# Side-chain replacements in an antibody against an Acinetobacter transcriptional regulator

The target is a winged helix-turn-helix transcriptional regulator from Acinetobacter. The site is largely helical and mixes charged, polar and hydrophobic side chains. All structures and binding outcomes here are predictions from modelled complexes, not measurements.

Target sequence: MSTYTEIFDMMIFTLSQFAQSGKALNTKEIQNLLDVSQRTAQRICKELNESGWLEYRKVGREKLYSASVKTKELFKVAL

Starting antibody Fv: VH: EVQLVESGGGLVQPGRSLRLSCTASGFNISLFEMSWVRQAPGKGLEWVAEIRYIQGIIHTEYAESVKGRFTISRDDSKSIVYLQMNSLRTEDTALYYCTRVTQLYSKALGGHYKAMGVWGKGTTVTVSS VL: DIQMTQSPSSVSASVGDRVTITCRASQSVSSELNWYQQKPGKAPKLLIYAASSLRSGVPSRFSGSGSGTDFTLTISSLQPEDFASYFCQQIYSLPYTFGGGTKVEME

Predicted structure:
Amino acid sequence: MSTYTEIFDMMIFTLSQFAQSGKALNTKEIQNLLDVSQRTAQRICKELNESGWLEYRKVGREKLYSASVKTKELFKVAL
Amino acid sequence: EVQLVESGGGLVQPGRSLRLSCTASGFNISLFEMSWVRQAPGKGLEWVAEIRYIQGIIHTEYAESVKGRFTISRDDSKSIVYLQMNSLRTEDTALYYCTRVTQLYSKALGGHYKAMGVWGKGTTVTVSS
Amino acid sequence: DIQMTQSPSSVSASVGDRVTITCRASQSVSSELNWYQQKPGKAPKLLIYAASSLRSGVPSRFSGSGSGTDFTLTISSLQPEDFASYFCQQIYSLPYTFGGGTKVEME
Repeated sequence: MSTYTEIFDMMIFTLSQFAQSGKALNTKEIQNLLDVSQRTAQRICKELNESGWLEYRKVGREKLYSASVKTKELFKVAL
Repeated sequence: EVQLVESGGGLVQPGRSLRLSCTASGFNISLFEMSWVRQAPGKGLEWVAEIRYIQGIIHTEYAESVKGRFTISRDDSKSIVYLQMNSLRTEDTALYYCTRVTQLYSKALGGHYKAMGVWGKGTTVTVSS
Repeated sequence: DIQMTQSPSSVSASVGDRVTITCRASQSVSSELNWYQQKPGKAPKLLIYAASSLRSGVPSRFSGSGSGTDFTLTISSLQPEDFASYFCQQIYSLPYTFGGGTKVEME
């Protein structure tokens, strides 16, 4: 399995979970959901936010991430 | 830190009802498929029920042996999964485990795969007269 | 329903032995086959998922192989803490089903 495929698998899984849940998640919840280190969870969320796949709002000192419209449209399934 | 603690087991007569609770800590249960698995004394493991969200909508599934009698539900604000057991029978006697189904990355195969990665210690249900 | 047939039902072994446990599905489960360890009075613990992937924290003496219908759990050099029961589980289709278990006990 190539490094590009591993990164793709992780990113697509992350987006699918955000689209599936429909919820805003803090970084601890994301870490548990992805079963990764805190650093990896933060990096994934940062990069997906910077590319427009996730958005966030601040609540206190936490960032709550959620699927952007772009992500919701990508994972829209047949009705 | 991630923990599941079951409660509500006991001794009941056939035909009666019992409600089990599974209290979760250290994670948001709404993000995971949650299941009940039971183990009769000296026997193997039997999957009983699951509850999960699909695009914000609750979906449940049941083993045929309990369908129509058991109901799995959740209260996400309290971080509790319930198993309502009606019309109990002696063959329902078992240690009941709450489990979290986790999707784990496999480098060998690529992609994510389900496994019951977190288990509680179980709560005992004994159905006898 | 997919039936999971585990063999042997028990094995007597000594520390240092290689132990092999097999699991056969009544129809293909692809690679969606998990292995669990259960010690008396304890909940099952996940060892291997996706047929061959080790759960983090599981010693490397445990390995899994197979796909489709035939699967194997191997303990390369049995340790004292490995005396336990082992269960396979298909999670390919509902109802999820478990093998009958294999008890690994001291010779």

Residues are numbered sequentially along each chain, and antibody positions are marked VH or VL. Each variant is made from, and compared with, the baseline, meaning the best design so far.

## VH G26Y

VH Gly26, in CDR-H1, hydrogen-bonds through its backbone to target Asn32. With tyrosine in its place, the modelled interface is about as good as before. The new residue makes no steady target contact, so the lost bond appears to matter little. The baseline keeps glycine.

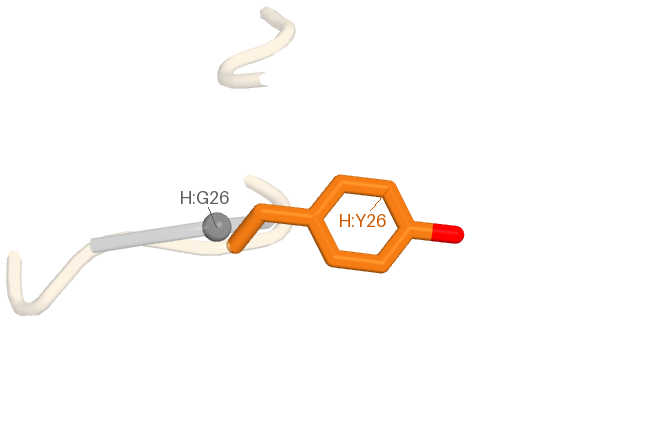
VH G26Y, with no target residue near enough to draw; close-ups show the old side chain in gray, the new in orange and target residues in blue. Each close-up shows one of several predicted models, with close polar atoms joined by dashes; the discussion ignores those that don't recur across predictions.

## VH F32H

In the same loop, histidine replaces VH Phe32, which rests against target Asn32 and Leu33. The modelled interface holds level, and the baseline stands. Histidine keeps both contacts, while VH Thr102 gains one with target Asp35. Either flat ring seems able to fill this space.

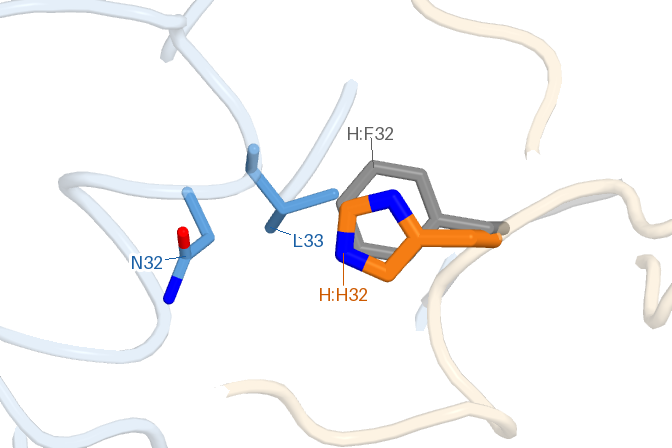
VH F32H beside target Asn32 and Leu33.

## VH N28K

VH Asn28, also in CDR-H1, touches and hydrogen-bonds to target Glu29. Changing it to lysine leaves the modelled interface much the same, so asparagine stays. Lysine forms a salt bridge with that glutamate, probably trading one polar interaction for another of similar worth.

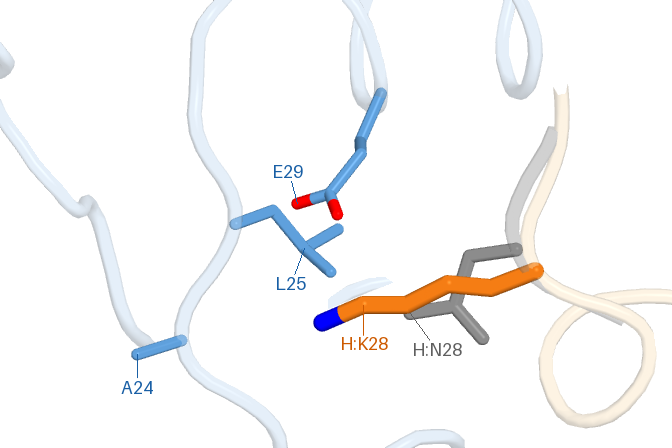
VH N28K with target Ala24, Leu25 and Glu29.

## VH Q103V

In CDR-H3, VH Gln103 lies against target Phe13 and is replaced by valine. The modelled interface deteriorates, and glutamine is retained. This variant cannot be placed on the target with confidence, so its contacts are unknown. Valine branches close to the backbone and may fit poorly here, even beside a hydrophobic partner.

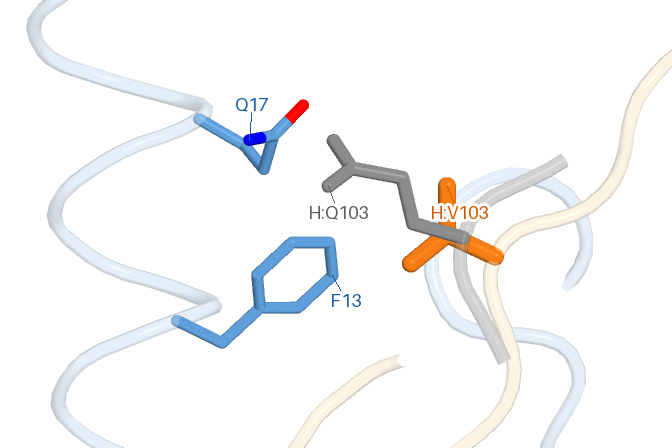
VH Q103V near target Phe13 and Gln17.

## VH Q103N

Asparagine now takes the place of VH Gln103 next to target Phe13. The modelled interface neither improves nor deteriorates appreciably, leaving the baseline as it is. The Phe13 contact survives, and VH Tyr105 gains one with target Met10. Taken with the valine result, this suggests that an amide of either length suits the position.

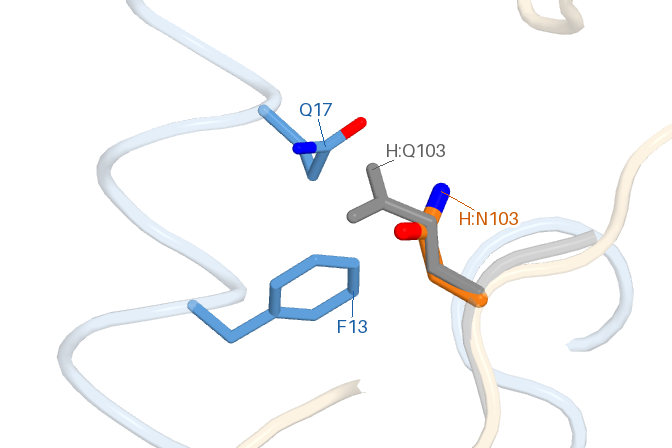
VH Q103N near target Phe13 and Gln17.

## VH I54F and L109D

This variant puts phenylalanine at VH Ile54 in CDR-H2, which grazes target Gln20, and aspartate at VH Leu109 in CDR-H3, which has no stable target contact. Overall the modelled interface is little changed, and neither replacement is kept.

VH Phe54 still only brushes Gln20, and VH Asp109 just reaches target Met1. Target Met10 gains contact with VH Tyr105 but loses it with VH His112, and the backbone hydrogen bond from VH Gly111 to target Asp9 disappears. Both edited positions may be too peripheral to matter much, though opposing effects could also cancel.

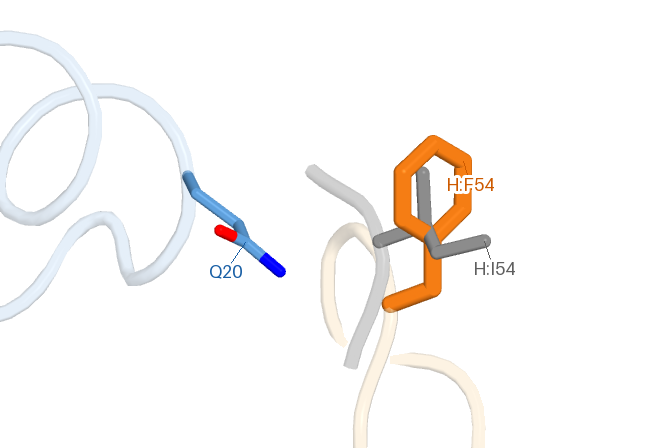
VH I54F beside target Gln20.

## VH Y105D

VH Tyr105, in CDR-H3, sits against target Glu6 and Asp9. When it becomes aspartate, the modelled interface deteriorates sharply, and no reliable binding arrangement emerges. Losing the broad aromatic surface is a likely cause, perhaps compounded by placing a negative charge beside acidic residues. Tyrosine stays.

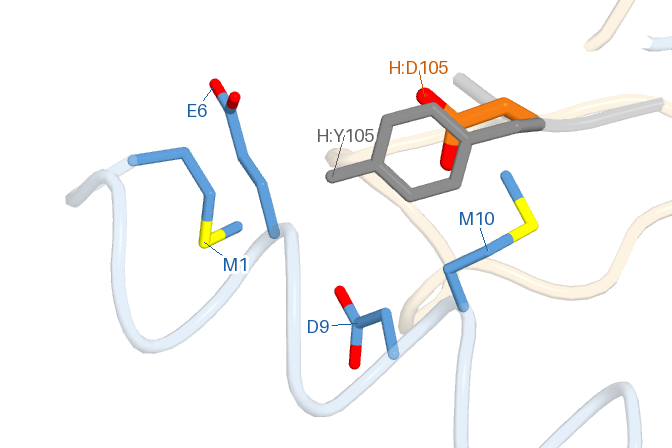
VH Y105D, laid onto the earlier design's pose, with target Met1, Glu6, Asp9 and Met10.

## VH S30L and G110R

Leucine replaces VH Ser30, which touches target Lys23 from CDR-H1, and arginine replaces VH Gly110, which skims target Asp9 from CDR-H3. The modelled interface improves greatly, and this variant becomes the baseline.

VH Leu30 still touches Lys23, while VH Arg110 lies against target Thr5 and forms a salt bridge with Asp9. Elsewhere, VH Tyr53, Gln55 and Tyr105 gain packing against target Lys23, Gln20 and Met10, respectively, and VH Gly111 loses its backbone bond to Asp9. The new charge pair is a plausible source of the gain, but this variant alone cannot separate the two replacements.

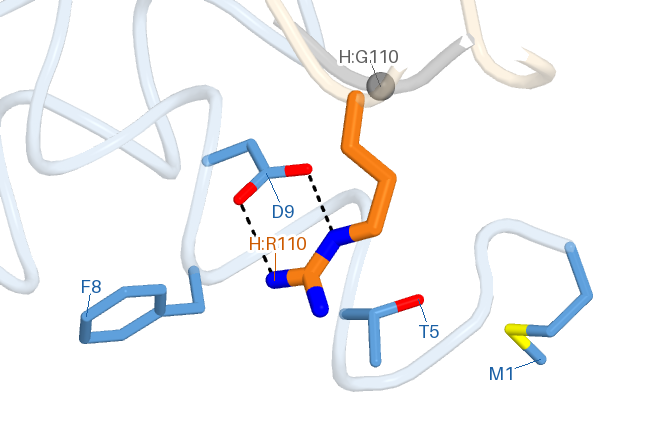
VH G110R with target Met1, Thr5, Phe8 and Asp9.

## VH Y53E

VH Tyr53, in CDR-H2, now leans on target Lys23. With glutamate there, the modelled interface improves, and Y53E joins S30L and G110R in the baseline. A salt bridge to Lys23 takes the place of the packing contact, suggesting that this lysine is better served by an opposite charge than by an aromatic ring.

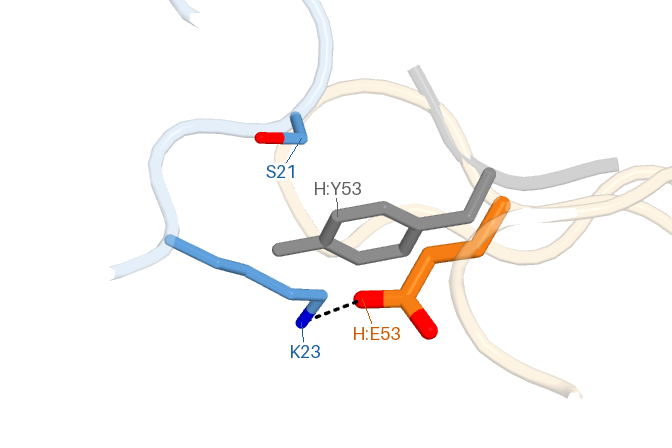
VH Y53E beside target Ser21 and Lys23.

## VH Y105I

In this baseline, VH Tyr105 contacts target Glu6, Asp9 and Met10 and also hydrogen-bonds to Asp9. Exchanging it for isoleucine makes the modelled interface deteriorate severely, and the replacement is dropped. The antibody has no dependable placement on the target. Since both an acidic and an aliphatic residue fare badly, the position probably depends on tyrosine's ring, its hydroxyl or both.

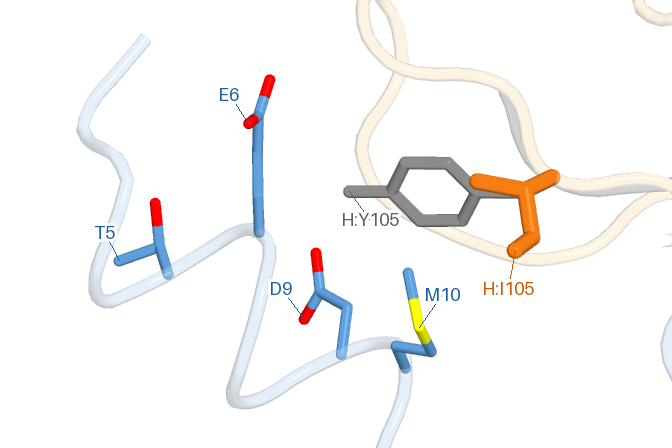
VH Y105I with target Thr5, Glu6, Asp9 and Met10.

## VH Q55N

VH Gln55, in CDR-H2, hydrogen-bonds to the backbone of target Ala19 and Gln20, and also meets Gln20 through packing and a backbone-to-backbone bond. Shortening it to asparagine has little net effect on the modelled interface, so glutamine remains.

Of those contacts, only the bond between backbones persists. VH His112 regains target Met10, and VH Leu31 loses target Glu29. The glutamine side chain may contribute less than its contacts suggest.

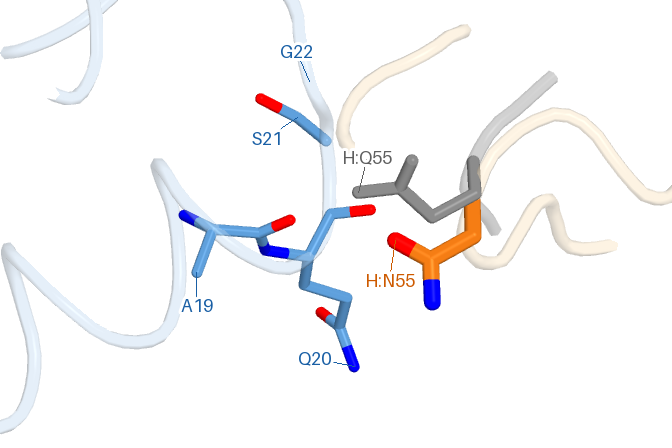
VH Q55N with target Ala19, Gln20, Ser21 and Gly22.

## VH H112V

Valine replaces VH His112, a CDR-H3 residue resting on target Phe13. The modelled interface deteriorates markedly, and the baseline keeps histidine.

Valine still touches Phe13, but VH Gln55 loses its packing and backbone-to-backbone bond with target Gln20, and VH Tyr105 loses target Glu6. These wider losses suggest that histidine helps seat both CDR-H2 and CDR-H3 on the target.

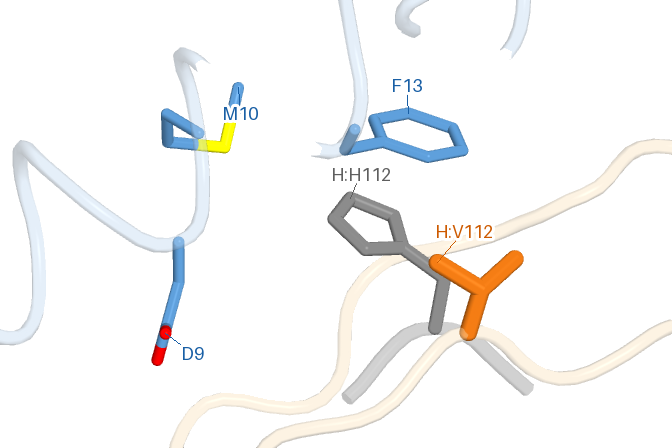
VH H112V near target Asp9, Met10 and Phe13.

## VH L30S

VH Leu30, in contact with target Lys23, returns to serine. The modelled interface improves, giving a new baseline that carries Y53E and G110R.

Serine hydrogen-bonds to Lys23, and VH His112 picks up target Met10, although VH Arg74 in the framework now brings a like charge near Lys23. A small hydroxyl side chain probably suits the lysine's charged tip better than leucine does, at least with VH Glu53 present. This also points to G110R as the likelier source of the earlier joint gain.

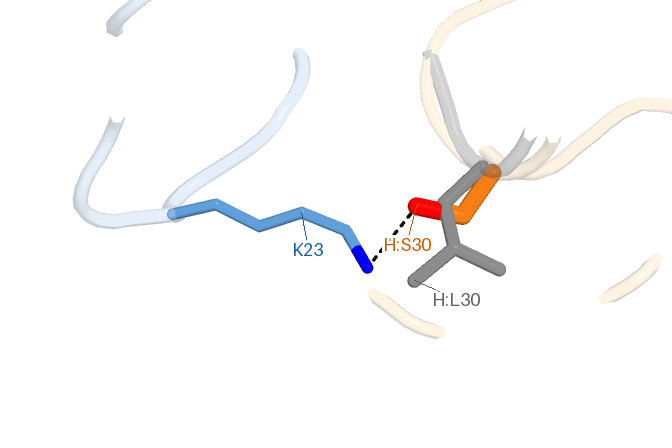
VH L30S beside target Lys23.

## VH L31V

VH Leu31, in CDR-H1, nestles against target Lys23, Leu25 and Glu29. With valine, the modelled interface is comparable, and leucine is retained. Valine keeps the first two contacts and touches target Leu33 instead of Glu29, while VH Ser30 goes from hydrogen-bonding with Lys23 to simply touching it. This patch seems to accept either aliphatic shape.

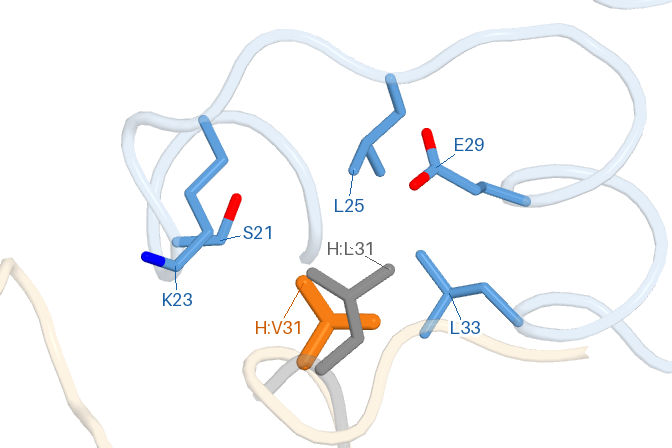
VH L31V with target Ser21, Lys23, Leu25, Glu29 and Leu33.

## VH K107P

VH Lys107, in CDR-H3, lies along target Glu6 and forms a salt bridge with it. Proline leaves the modelled interface roughly level and is not carried forward. It gives up Glu6 and touches target Met1. The new contact may offset the loss, or the salt bridge may be worth little; the contacts do not settle which.

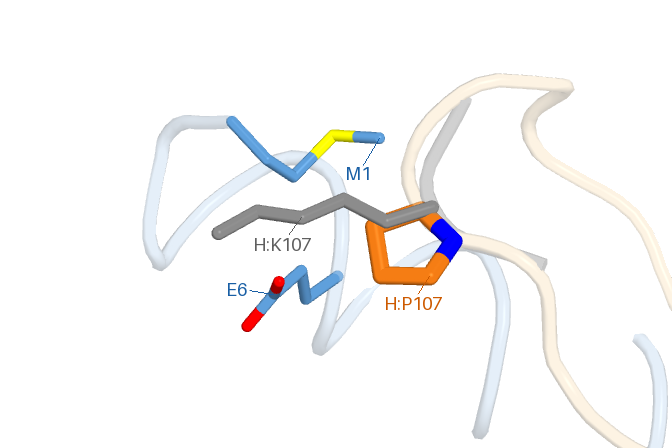
VH K107P near target Met1 and Glu6.

## The resulting design

The best design carries VH Y53E and G110R. Its modelled interface improves greatly on the starting one and is predicted with confidence.

Final sequence: VH: EVQLVESGGGLVQPGRSLRLSCTASGFNISLFEMSWVRQAPGKGLEWVAEIREIQGIIHTEYAESVKGRFTISRDDSKSIVYLQMNSLRTEDTALYYCTRVTQLYSKALRGHYKAMGVWGKGTTVTVSS VL: DIQMTQSPSSVSASVGDRVTITCRASQSVSSELNWYQQKPGKAPKLLIYAASSLRSGVPSRFSGSGSGTDFTLTISSLQPEDFASYFCQQIYSLPYTFGGGTKVEME

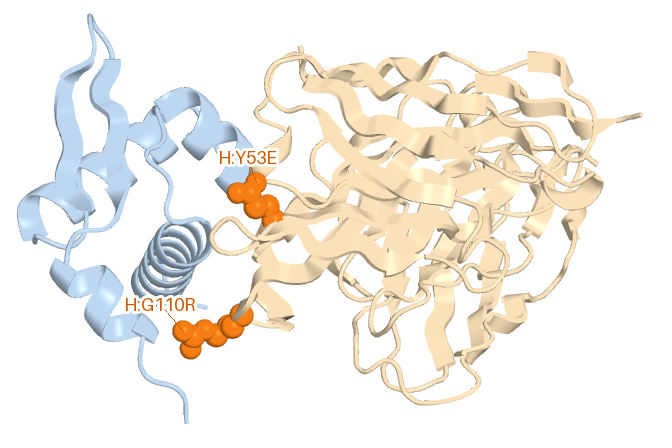
The whole final complex, with the target in pale blue, the antibody in pale orange and side chains that differ from the start as orange spheres.

## What this target wants from a binder

Along the target helix running from Thr5 to Phe13, the predictions favor a CDR-H3 with tyrosine at VH 105, histidine at VH 112 and an amide at VH 103. They also favor designs with VH Arg110 paired to target Asp9. Around target Lys23, they prefer polar partners: glutamate at VH 53 and serine at VH 30.

Other positions look more permissive, with either tested ring serving at VH 32 and leucine or valine at VH 31. Salt bridges vary in predicted value, since adding one at VH 28 or removing one at VH 107 makes little difference. The replacements the predictions argue against are aspartate or isoleucine at VH 105, valine at VH 112 and, less strongly, valine at VH 103 and leucine at VH 30 alongside VH Glu53.